Student: The target is a phage head closure protein from Eubacteriales, possibly one domain of it: MFSEVIELIDIISKVDENGFEINEEIKTEVFANKKSISASEFYESQKLGYKLSVMFEIRVSDFDEHEFILYENKKYKIERTYQKNTEILEIVCSKVV

The starting antibody Fv: VH: EVQLEESGGGLVTPGGSLRLSCAASGYSFNIHSMSWVRQTPEKRLEWVAFIKARSSIKSYPDTVKGRFTISRDDAKNTLYLQMSSLQSEDTAMYYCTRVFLFSMDYWGRGTTLTVSS VL: QAVVTQESALTTSPGETVTLTCRSSTGAVTTSNYANWVQEKPDHLFTGLIGAYGDRLAGVPVRFSGSLIGGKAALTITGAQTEDEAIYFCALRYNYLYVFGGGTKLTVL

The two are predicted to dock like this:
């Protein structure tokens, strides 16, 4: 049973009524399990130039090419995904600065 | 086993229209993004359309924007590409692909479109 | 418009290690480009090979690996086999837009 709620974020570019390009966020609530980041994952992220902050398990069926999440009113970039099995996807996230 | 099968290719004169279909099986079509990719006679791959599974998000390169429309019918497990205002440079083998985890992991065998007078 | 550049051809021998590269005209290739690799074998047989994070896709032999090295995406074949003779394309993503490289013809003699 997943104990957390996160929002998966899509960004759509639109043109407003004045002709200016704007971005709109589409948010989808999904259930998640928060996971600990291992020491090896932490060191690998430092080598790649990003700082991992949080990791979640979500259902594979809830994921549709999302690049960002919202968790506790903070935006995170999904840096990596790993499919554990047919049902569970791990998403590894860094805080957006 | 994931299987993708394109159909609907043929010979069309410039300015004409054609709709391609892609029948999908062996996976949960309704939860996966899909795309169309073409291979030109020069053997170059060009992405031409992308559609997400559970939203209205679609995207196209400028070369086909306004002329091509990707769509899907989840009840029939079928992907479509409606093409209009076809030109000679649209001549290619057209493939449907599944997109999962940002990767085009499964490809069909393709269907040929020839645009010629 | 982004241009994705690959070697046009490479030759190797069975048992050798070979690395194919994929460069972006916009700058260094990062994890935000979701570099993925596709193999084309004769009769227009396309299969996904390496996913966006360097993961081997289903059924792909362990000799194939993907990485980001020196601002490029790289496909490495460790211990090439004769059946690895094929054309290899990389694809980079730019904000919902995919751009393919020109493909690398790998010959295994």
């Amino acid at each position: 049973m997943f104990s957390e709620v996160i929002e998966l974020i899509d960004i759509i570019s639109k043109v407003d009524e004045n002709g200016f390009e704007i971005n709109e966020e589409i948010k989808t609530e999904v259930f998640a399990n928060k996971k600990s980041i291992s020491a090896s994952e932490f060191y690998e992220s430092q080598k790649l130039g990003y700082k991992l902050s949080v990791m979640f398990e979500i259902r594979v069926s809830d994921f549709d090419e999302h690049e960002f999440i919202l968790y506790e009113n903070k935006k995170y970039k999904i840096e990596r995904t790993y499919q554990k099995n047919t049902e569970i996807l791990e998403i590894v996230c860094s805080k957006v600065v | 086993e994931v299987q993708l099968e394109e159909s609907g290719g043929g010979l069309v004169t410039p300015g004409g229209s054609l709709r391609l279909s892609c029948a999908a099986s062996g996976y949960s079509f309704n939860i996966h993004s899909m795309s169309w990719v073409r291979q030109t006679p020069e053997k170059r791959l060009e992405w031409v359309a992308f559609i997400k599974a559970r939203s209205s998000i679609k995207s196209y390169p400028d070369t086909v924007k306004g002329r091509f429309t990707i769509s899907r019918d989840d009840a029939k497990n079928t992907l479509y590409l409606q093409m209009s205002s076809l030109q000679s440079e649209d001549t290619a083998m057209y493939y449907c692909t599944r997109v999962f985890l940002f990767s085009m992991d499964y490809w069909g065998r393709g269907t040929t479109l020839t645009v010629s007078s | 418009q982004a241009v994705v550049t690959q070697e046009s051809a490479l030759t190797t021998s069975p048992g050798e290690t070979v690395t194919l590269t994929c460069r972006s005209s916009t700058g260094a290739v990062t994890t935000s480009n979701y570099a993925n690799w596709v193999q084309e074998k004769p009769d227009h047989l396309f299969t996904g090979l390496i996913g966006a994070y360097g993961d081997r896709l289903a059924g792909v032999p362990v000799r194939f690996s993907g990485s980001l090295i020196g601002g490029k995406a790289a496909l490495t074949i460790t211990g090439a086999q004769t059946e690895d003779e094929a054309i290899y394309f990389c694809a980079l993503r730019y904000n919902y837009l995919y751009v393919f490289g020109g493909g690398t013809k790998l010959t295994v003699l």

Where do they meet?

Tutor: Around the target's acidic loop, Phe63 to Glu67, the helical turn before it, and neighbouring strands. HC and LC mark the antibody's heavy and light chains, each numbered sequentially; unlabelled residues are the target's. All structures and effects on binding are computed, not measured. Each round is compared with the template, the best design so far.

Student: Is LC Tyr34His favourable or unfavourable for binding?

Tutor: Neither; it is predicted to be neutral. This CDR-L1 tyrosine rests against Glu67, which histidine only grazes. The template stays.

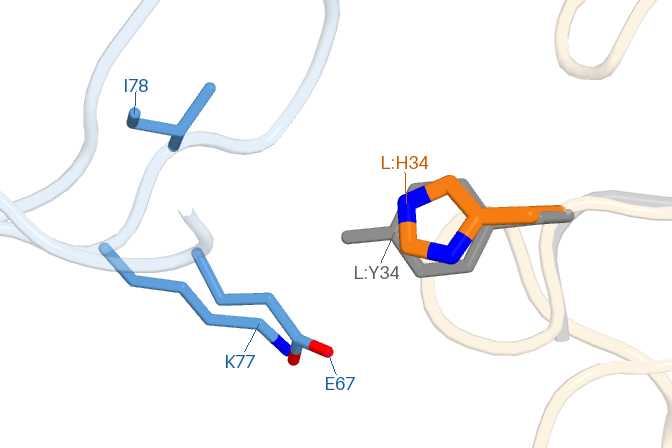
LC Tyr34His near Glu67, with the old side chain gray, the new one orange and target residues blue. Each close-up shows one of several predicted models, with close polar atoms joined by dashes; the text counts only contacts that most of the models share.

Student: So if I introduce LC Asp55Tyr, does binding go down?

Tutor: Yes, it is predicted to drop. The CDR-L2 aspartate just brushes Thr81. With tyrosine there is no reliable model of the complex, so the cause is unclear.

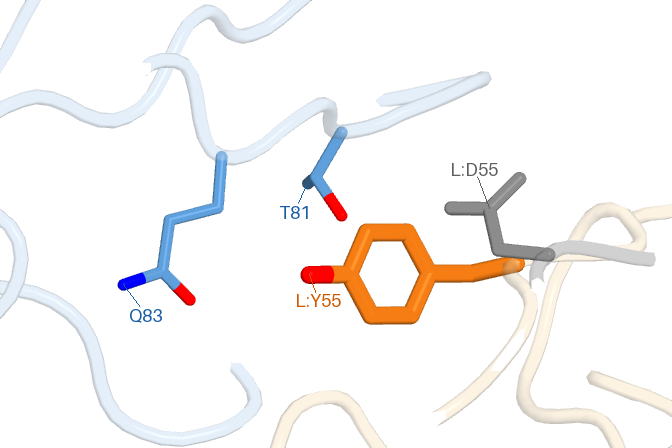
LC Asp55Tyr beside Thr81 and Gln83.

Student: Does LC Tyr34Leu help or harm?

Tutor: Neither, by prediction. Leucine makes no lasting target contact, while HC Val99 gains one with Glu65. Both replacements suggest the tyrosine's contact with Glu67 is dispensable.

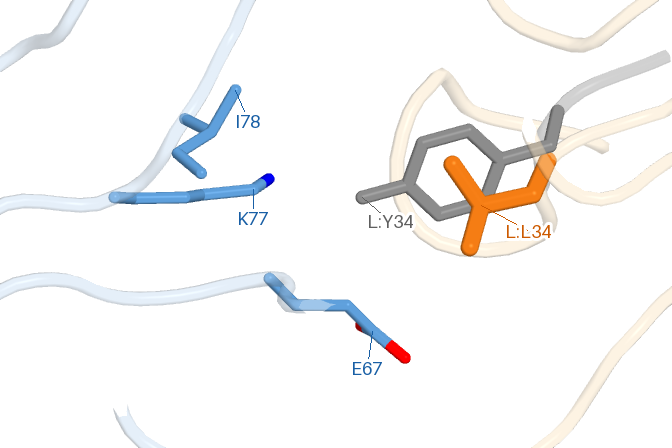
LC Tyr34Leu near Glu67, Lys77 and Ile78.

Student: Judge LC Tyr53Arg: does binding drop?

Tutor: Yes, the prediction falls. This CDR-L2 ring lies across Glu79, Arg80 and Thr81. Arginine yields no trustworthy placement; perhaps that strand suits a flat ring better than a flexible charge.

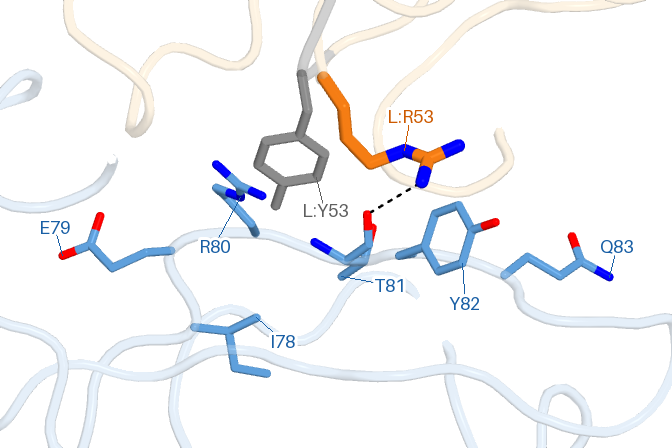
LC Tyr53Arg beside Glu79, Arg80 and Thr81.

Student: Is HC Leu101Tyr deleterious?

Tutor: Yes, predicted to be. This CDR-H3 leucine nestles against Phe63 and Leu89, its backbone hydrogen-bonding to Glu65. The variant's placement is uncertain, but tyrosine may be too large or polar for that hydrophobic patch.

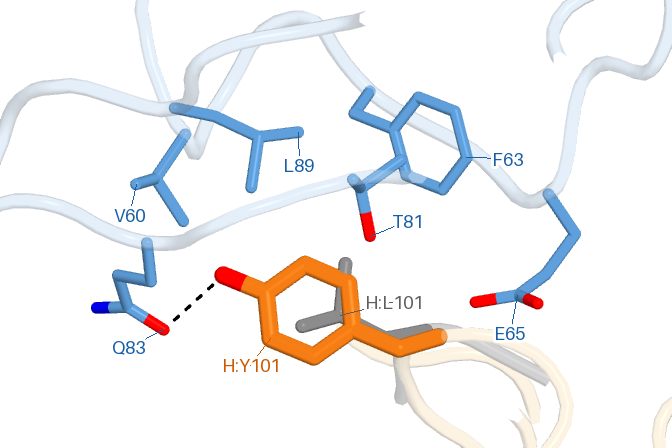
HC Leu101Tyr among Phe63, Glu65 and Leu89.

Student: Would an LC Tyr96Leu variant lose grip on the target?

Tutor: No, its predicted grip tightens, and it becomes the template. The CDR-L3 tyrosine hydrogen-bonds to Asp10, whereas leucine only skims Ile11 and Ser13. Those contacts don't explain the gain.

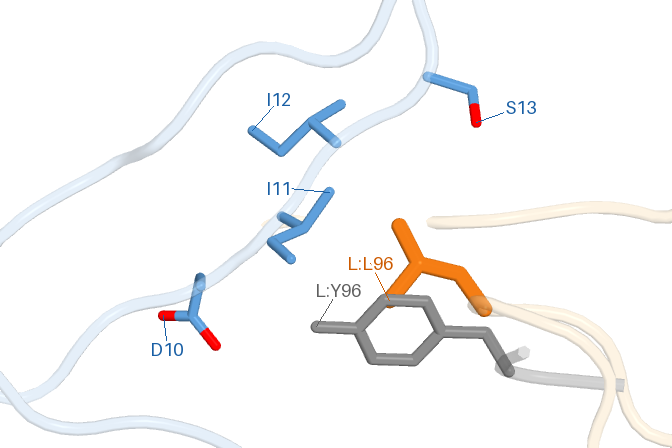
LC Tyr96Leu beside Asp10, Ile11 and Ser13.

Student: Is HC Ser55Tyr favourable or unfavourable?

Tutor: Favourable in the prediction, so it joins LC Leu96 in the template. The CDR-H2 serine hardly reaches Asp64. Tyrosine lies against Asp10 and Ile26 and hydrogen-bonds to Thr28, so its length probably recruits surface that serine cannot.

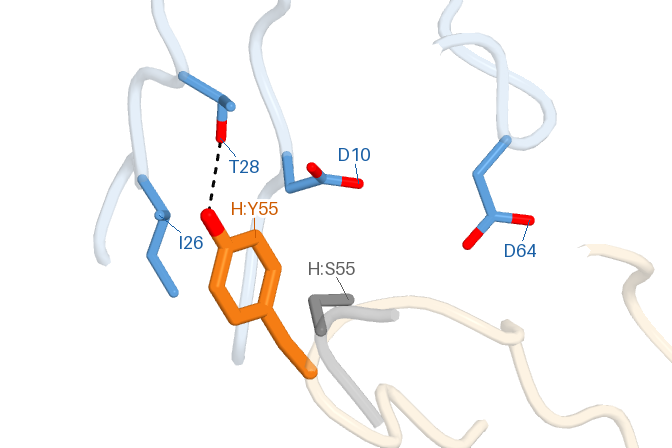
HC Ser55Tyr with Asp10, Ile26, Thr28 and Asp64.

Student: If I introduce HC Leu101His, does binding go down?

Tutor: Yes, the predicted drop is large. Histidine keeps leucine's contacts with Phe63, Thr81 and Glu65 and adds a hydrogen bond to Thr81, but loses Leu89. Neighbouring HC Phe100 also leaves Gln83. As with tyrosine, a polar ring seems a poor substitute for an aliphatic side chain here.

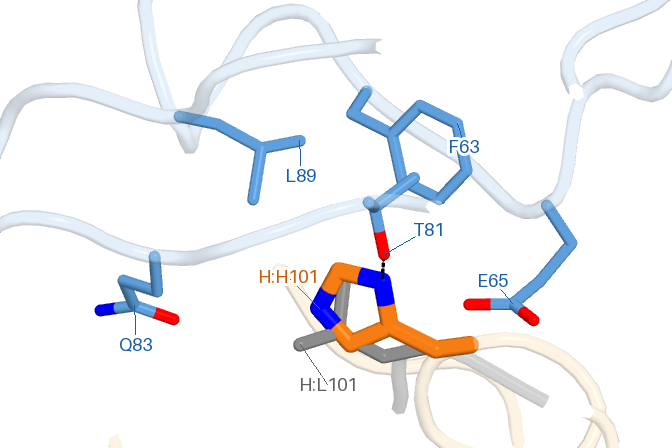
HC Leu101His among Phe63, Thr81 and Leu89.

Student: Tell me plainly whether HC Phe102Ile helps or harms.

Tutor: It harms predicted binding greatly. This CDR-H3 ring spreads over Glu65, His66 and Glu67; isoleucine retains only the backbone hydrogen bond to Glu65. Being hydrophobic is apparently not enough without the ring's breadth.

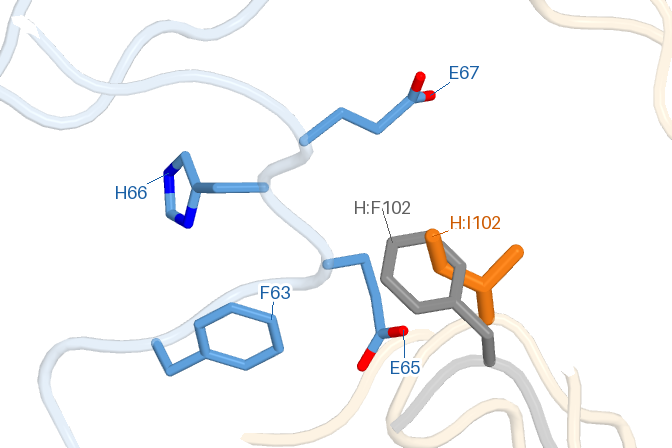
HC Phe102Ile against Glu65, His66 and Glu67.

Student: Judge HC Tyr55Arg: does binding drop?

Tutor: No, the prediction holds steady. Arginine preserves the Ile26 contact and Thr28 hydrogen bond, and forms a salt bridge with Asp10. Reach and hydrogen bonding, which both residues offer, seem to matter more than charge. The template keeps tyrosine.

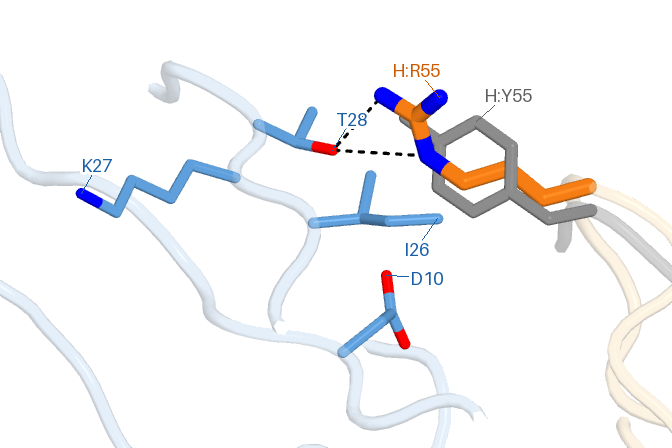
HC Tyr55Arg with Asp10, Ile26 and Thr28.

Student: Is HC Lys52His deleterious?

Tutor: Yes, severely, as modelled. This CDR-H2 lysine forms a salt bridge with Asp10, hydrogen-bonds to the Asp64 backbone and leans on Asp64 and Glu65. Histidine keeps only the Asp64 contacts. Shorter and mostly uncharged, it probably cannot satisfy this cluster of acids.

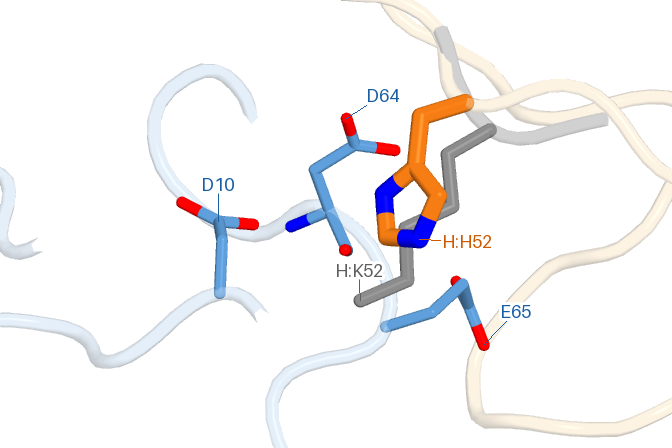
HC Lys52His among Asp10, Asp64 and Glu65.

Student: Would an HC Phe50Val variant lose grip?

Tutor: No, its expected grip stays about the same. Either residue at this CDR-H2 position only grazes Glu65. Hydrogen bonds shift elsewhere, with HC Ser33 gaining some and HC Arg54 and HC Leu101 losing some, to no net benefit.

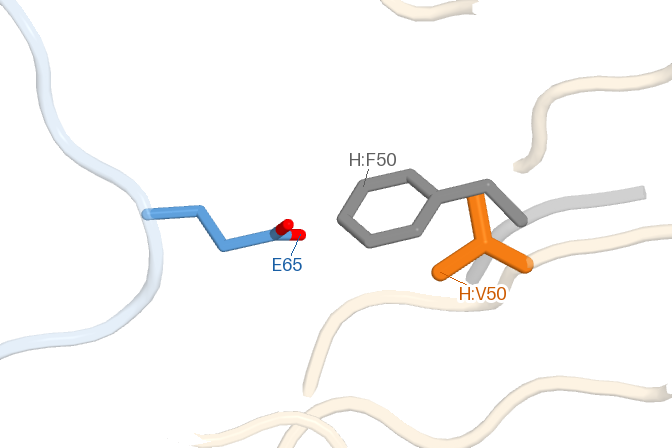
HC Phe50Val beside Glu65.

Student: Is HC Ala53Leu favourable or unfavourable?

Tutor: Unfavourable, by prediction. Leucine keeps this CDR-H2 position's backbone hydrogen bond to Asp64 and adds side-chain contact there. However, HC Leu101 loses Thr81 and HC Phe102 loses His66, suggesting the bulk disturbs how CDR-H3 sits.

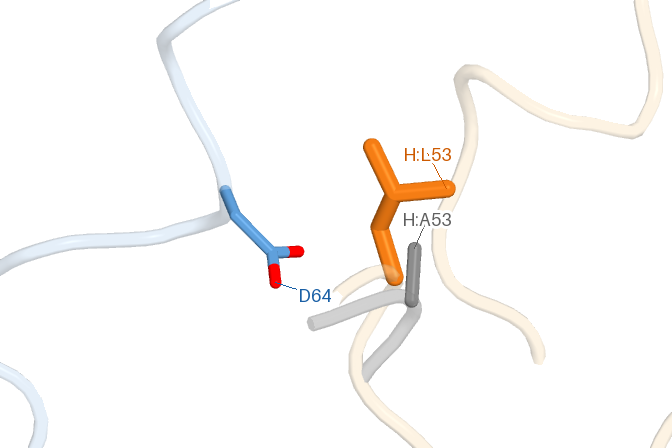
HC Ala53Leu beside Asp64.

Student: If I introduce LC Arg93Gln, does binding go down?

Tutor: No, it is expected to hold steady. The CDR-L3 arginine forms a salt bridge with Glu67, which glutamine scarcely reaches. That charge pair appears to contribute little.

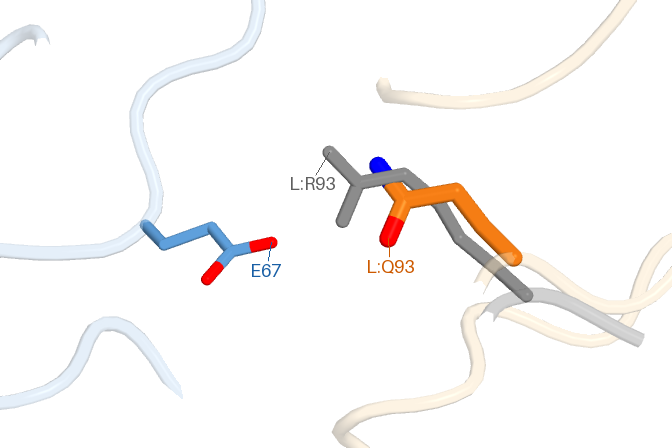
LC Arg93Gln beside Glu67.

Student: Does HC Arg54Lys help or harm?

Tutor: Neither, really, in the prediction. Lysine loses this CDR-H2 arginine's hydrogen bond to the Asp62 backbone but keeps those to Ser61 and Asp64, and still lies along Asp62 and Asp64. Either long, positive side chain seems to serve.

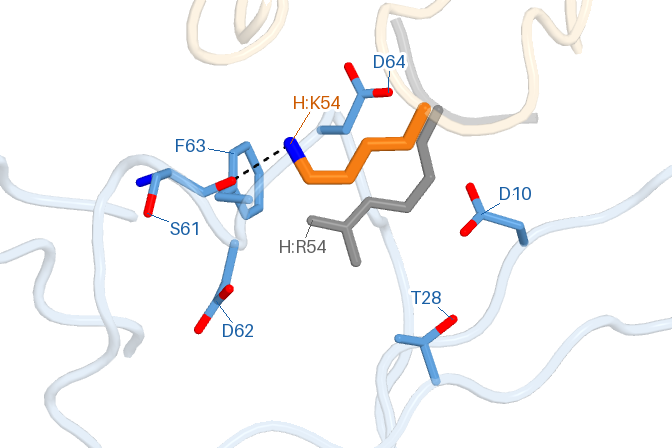
HC Arg54Lys with Ser61, Asp62 and Asp64.

Student: Judge HC Ser33Ala: does binding drop?

Tutor: No, predicted binding climbs, and this becomes the template. The CDR-H1 serine hydrogen-bonds to Asp64, while alanine only brushes Asp64 and Glu65. HC Arg54 also loses contact with Asp62, and HC Tyr55 with Asp10, so the contacts leave the improvement unexplained.

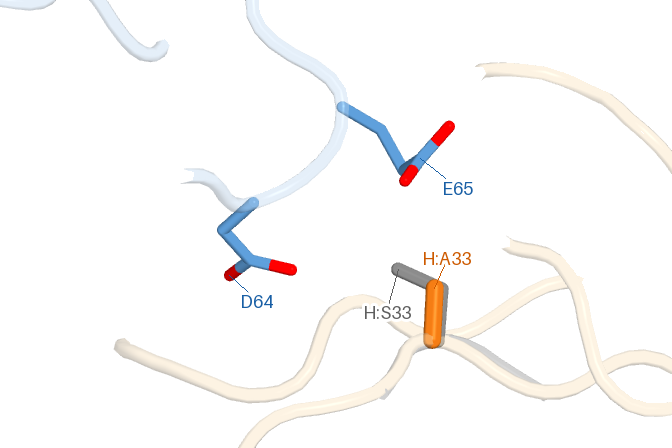
HC Ser33Ala beside Asp64 and Glu65.

Student: Is LC Ser32Asp deleterious?

Tutor: No, it is computed to be neutral. In CDR-L1, serine's hydrogen bond to Lys77 becomes a salt bridge, but aspartate also sits near the like-charged Glu79. Attraction and repulsion may cancel, and serine stays.

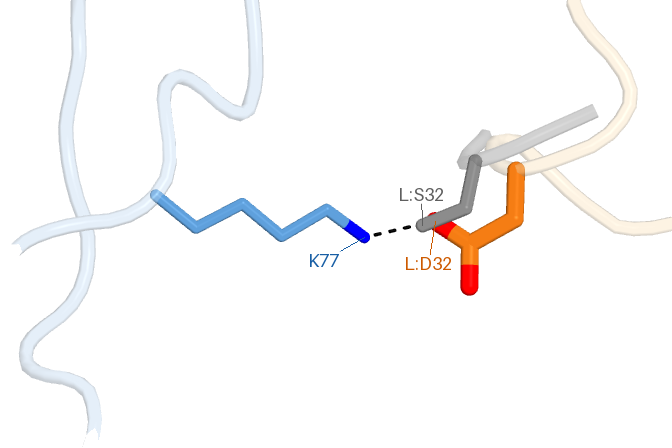
LC Ser32Asp beside Lys77.

Student: Which design comes out best overall?

Tutor: The one carrying LC Tyr96Leu, HC Ser55Tyr and HC Ser33Ala. It is predicted to bind far better than the start, with a confidently modelled interface: VH: EVQLEESGGGLVTPGGSLRLSCAASGYSFNIHAMSWVRQTPEKRLEWVAFIKARYSIKSYPDTVKGRFTISRDDAKNTLYLQMSSLQSEDTAMYYCTRVFLFSMDYWGRGTTLTVSS VL: QAVVTQESALTTSPGETVTLTCRSSTGAVTTSNYANWVQEKPDHLFTGLIGAYGDRLAGVPVRFSGSLIGGKAALTITGAQTEDEAIYFCALRYNLLYVFGGGTKLTVL

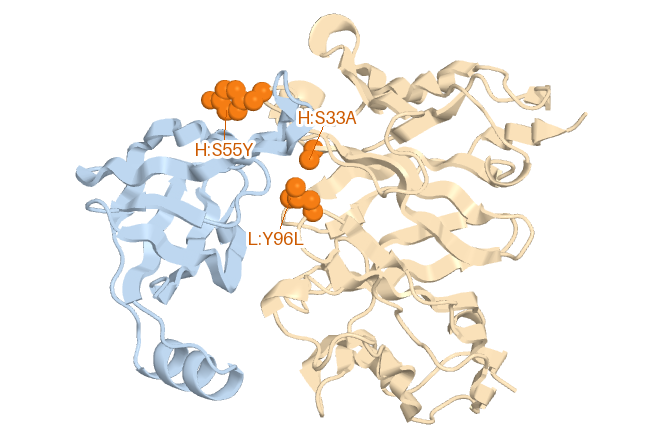
The final complex, target pale blue and binder pale orange, with side chains that differ from the start as orange spheres.

Student: What does this target want from a binder?

Tutor: The predictions favour three heavy-chain anchors: aliphatic HC Leu101 against Phe63 and Leu89, aromatic HC Phe102 over Glu65 to Glu67, and long, positive HC Lys52 between Asp10 and the acidic loop. They also favour tyrosine or arginine at HC 55 to reach Ile26 and Thr28, alanine at HC 33 and HC 53, leucine at LC 96, and keeping LC Tyr53 along Arg80 and Thr81.

They disfavour polar rings at HC 101, isoleucine at HC 102, histidine at HC 52, added bulk at HC 53 and, with less structural certainty, arginine at LC 53 or tyrosine at LC 55. LC 32, 34 and 93 and HC 50 and 54 tolerate the substitutions tried. An extra polar contact is no guarantee here: new salt bridges bring no predicted gain, and two of the retained substitutions give up a hydrogen bond.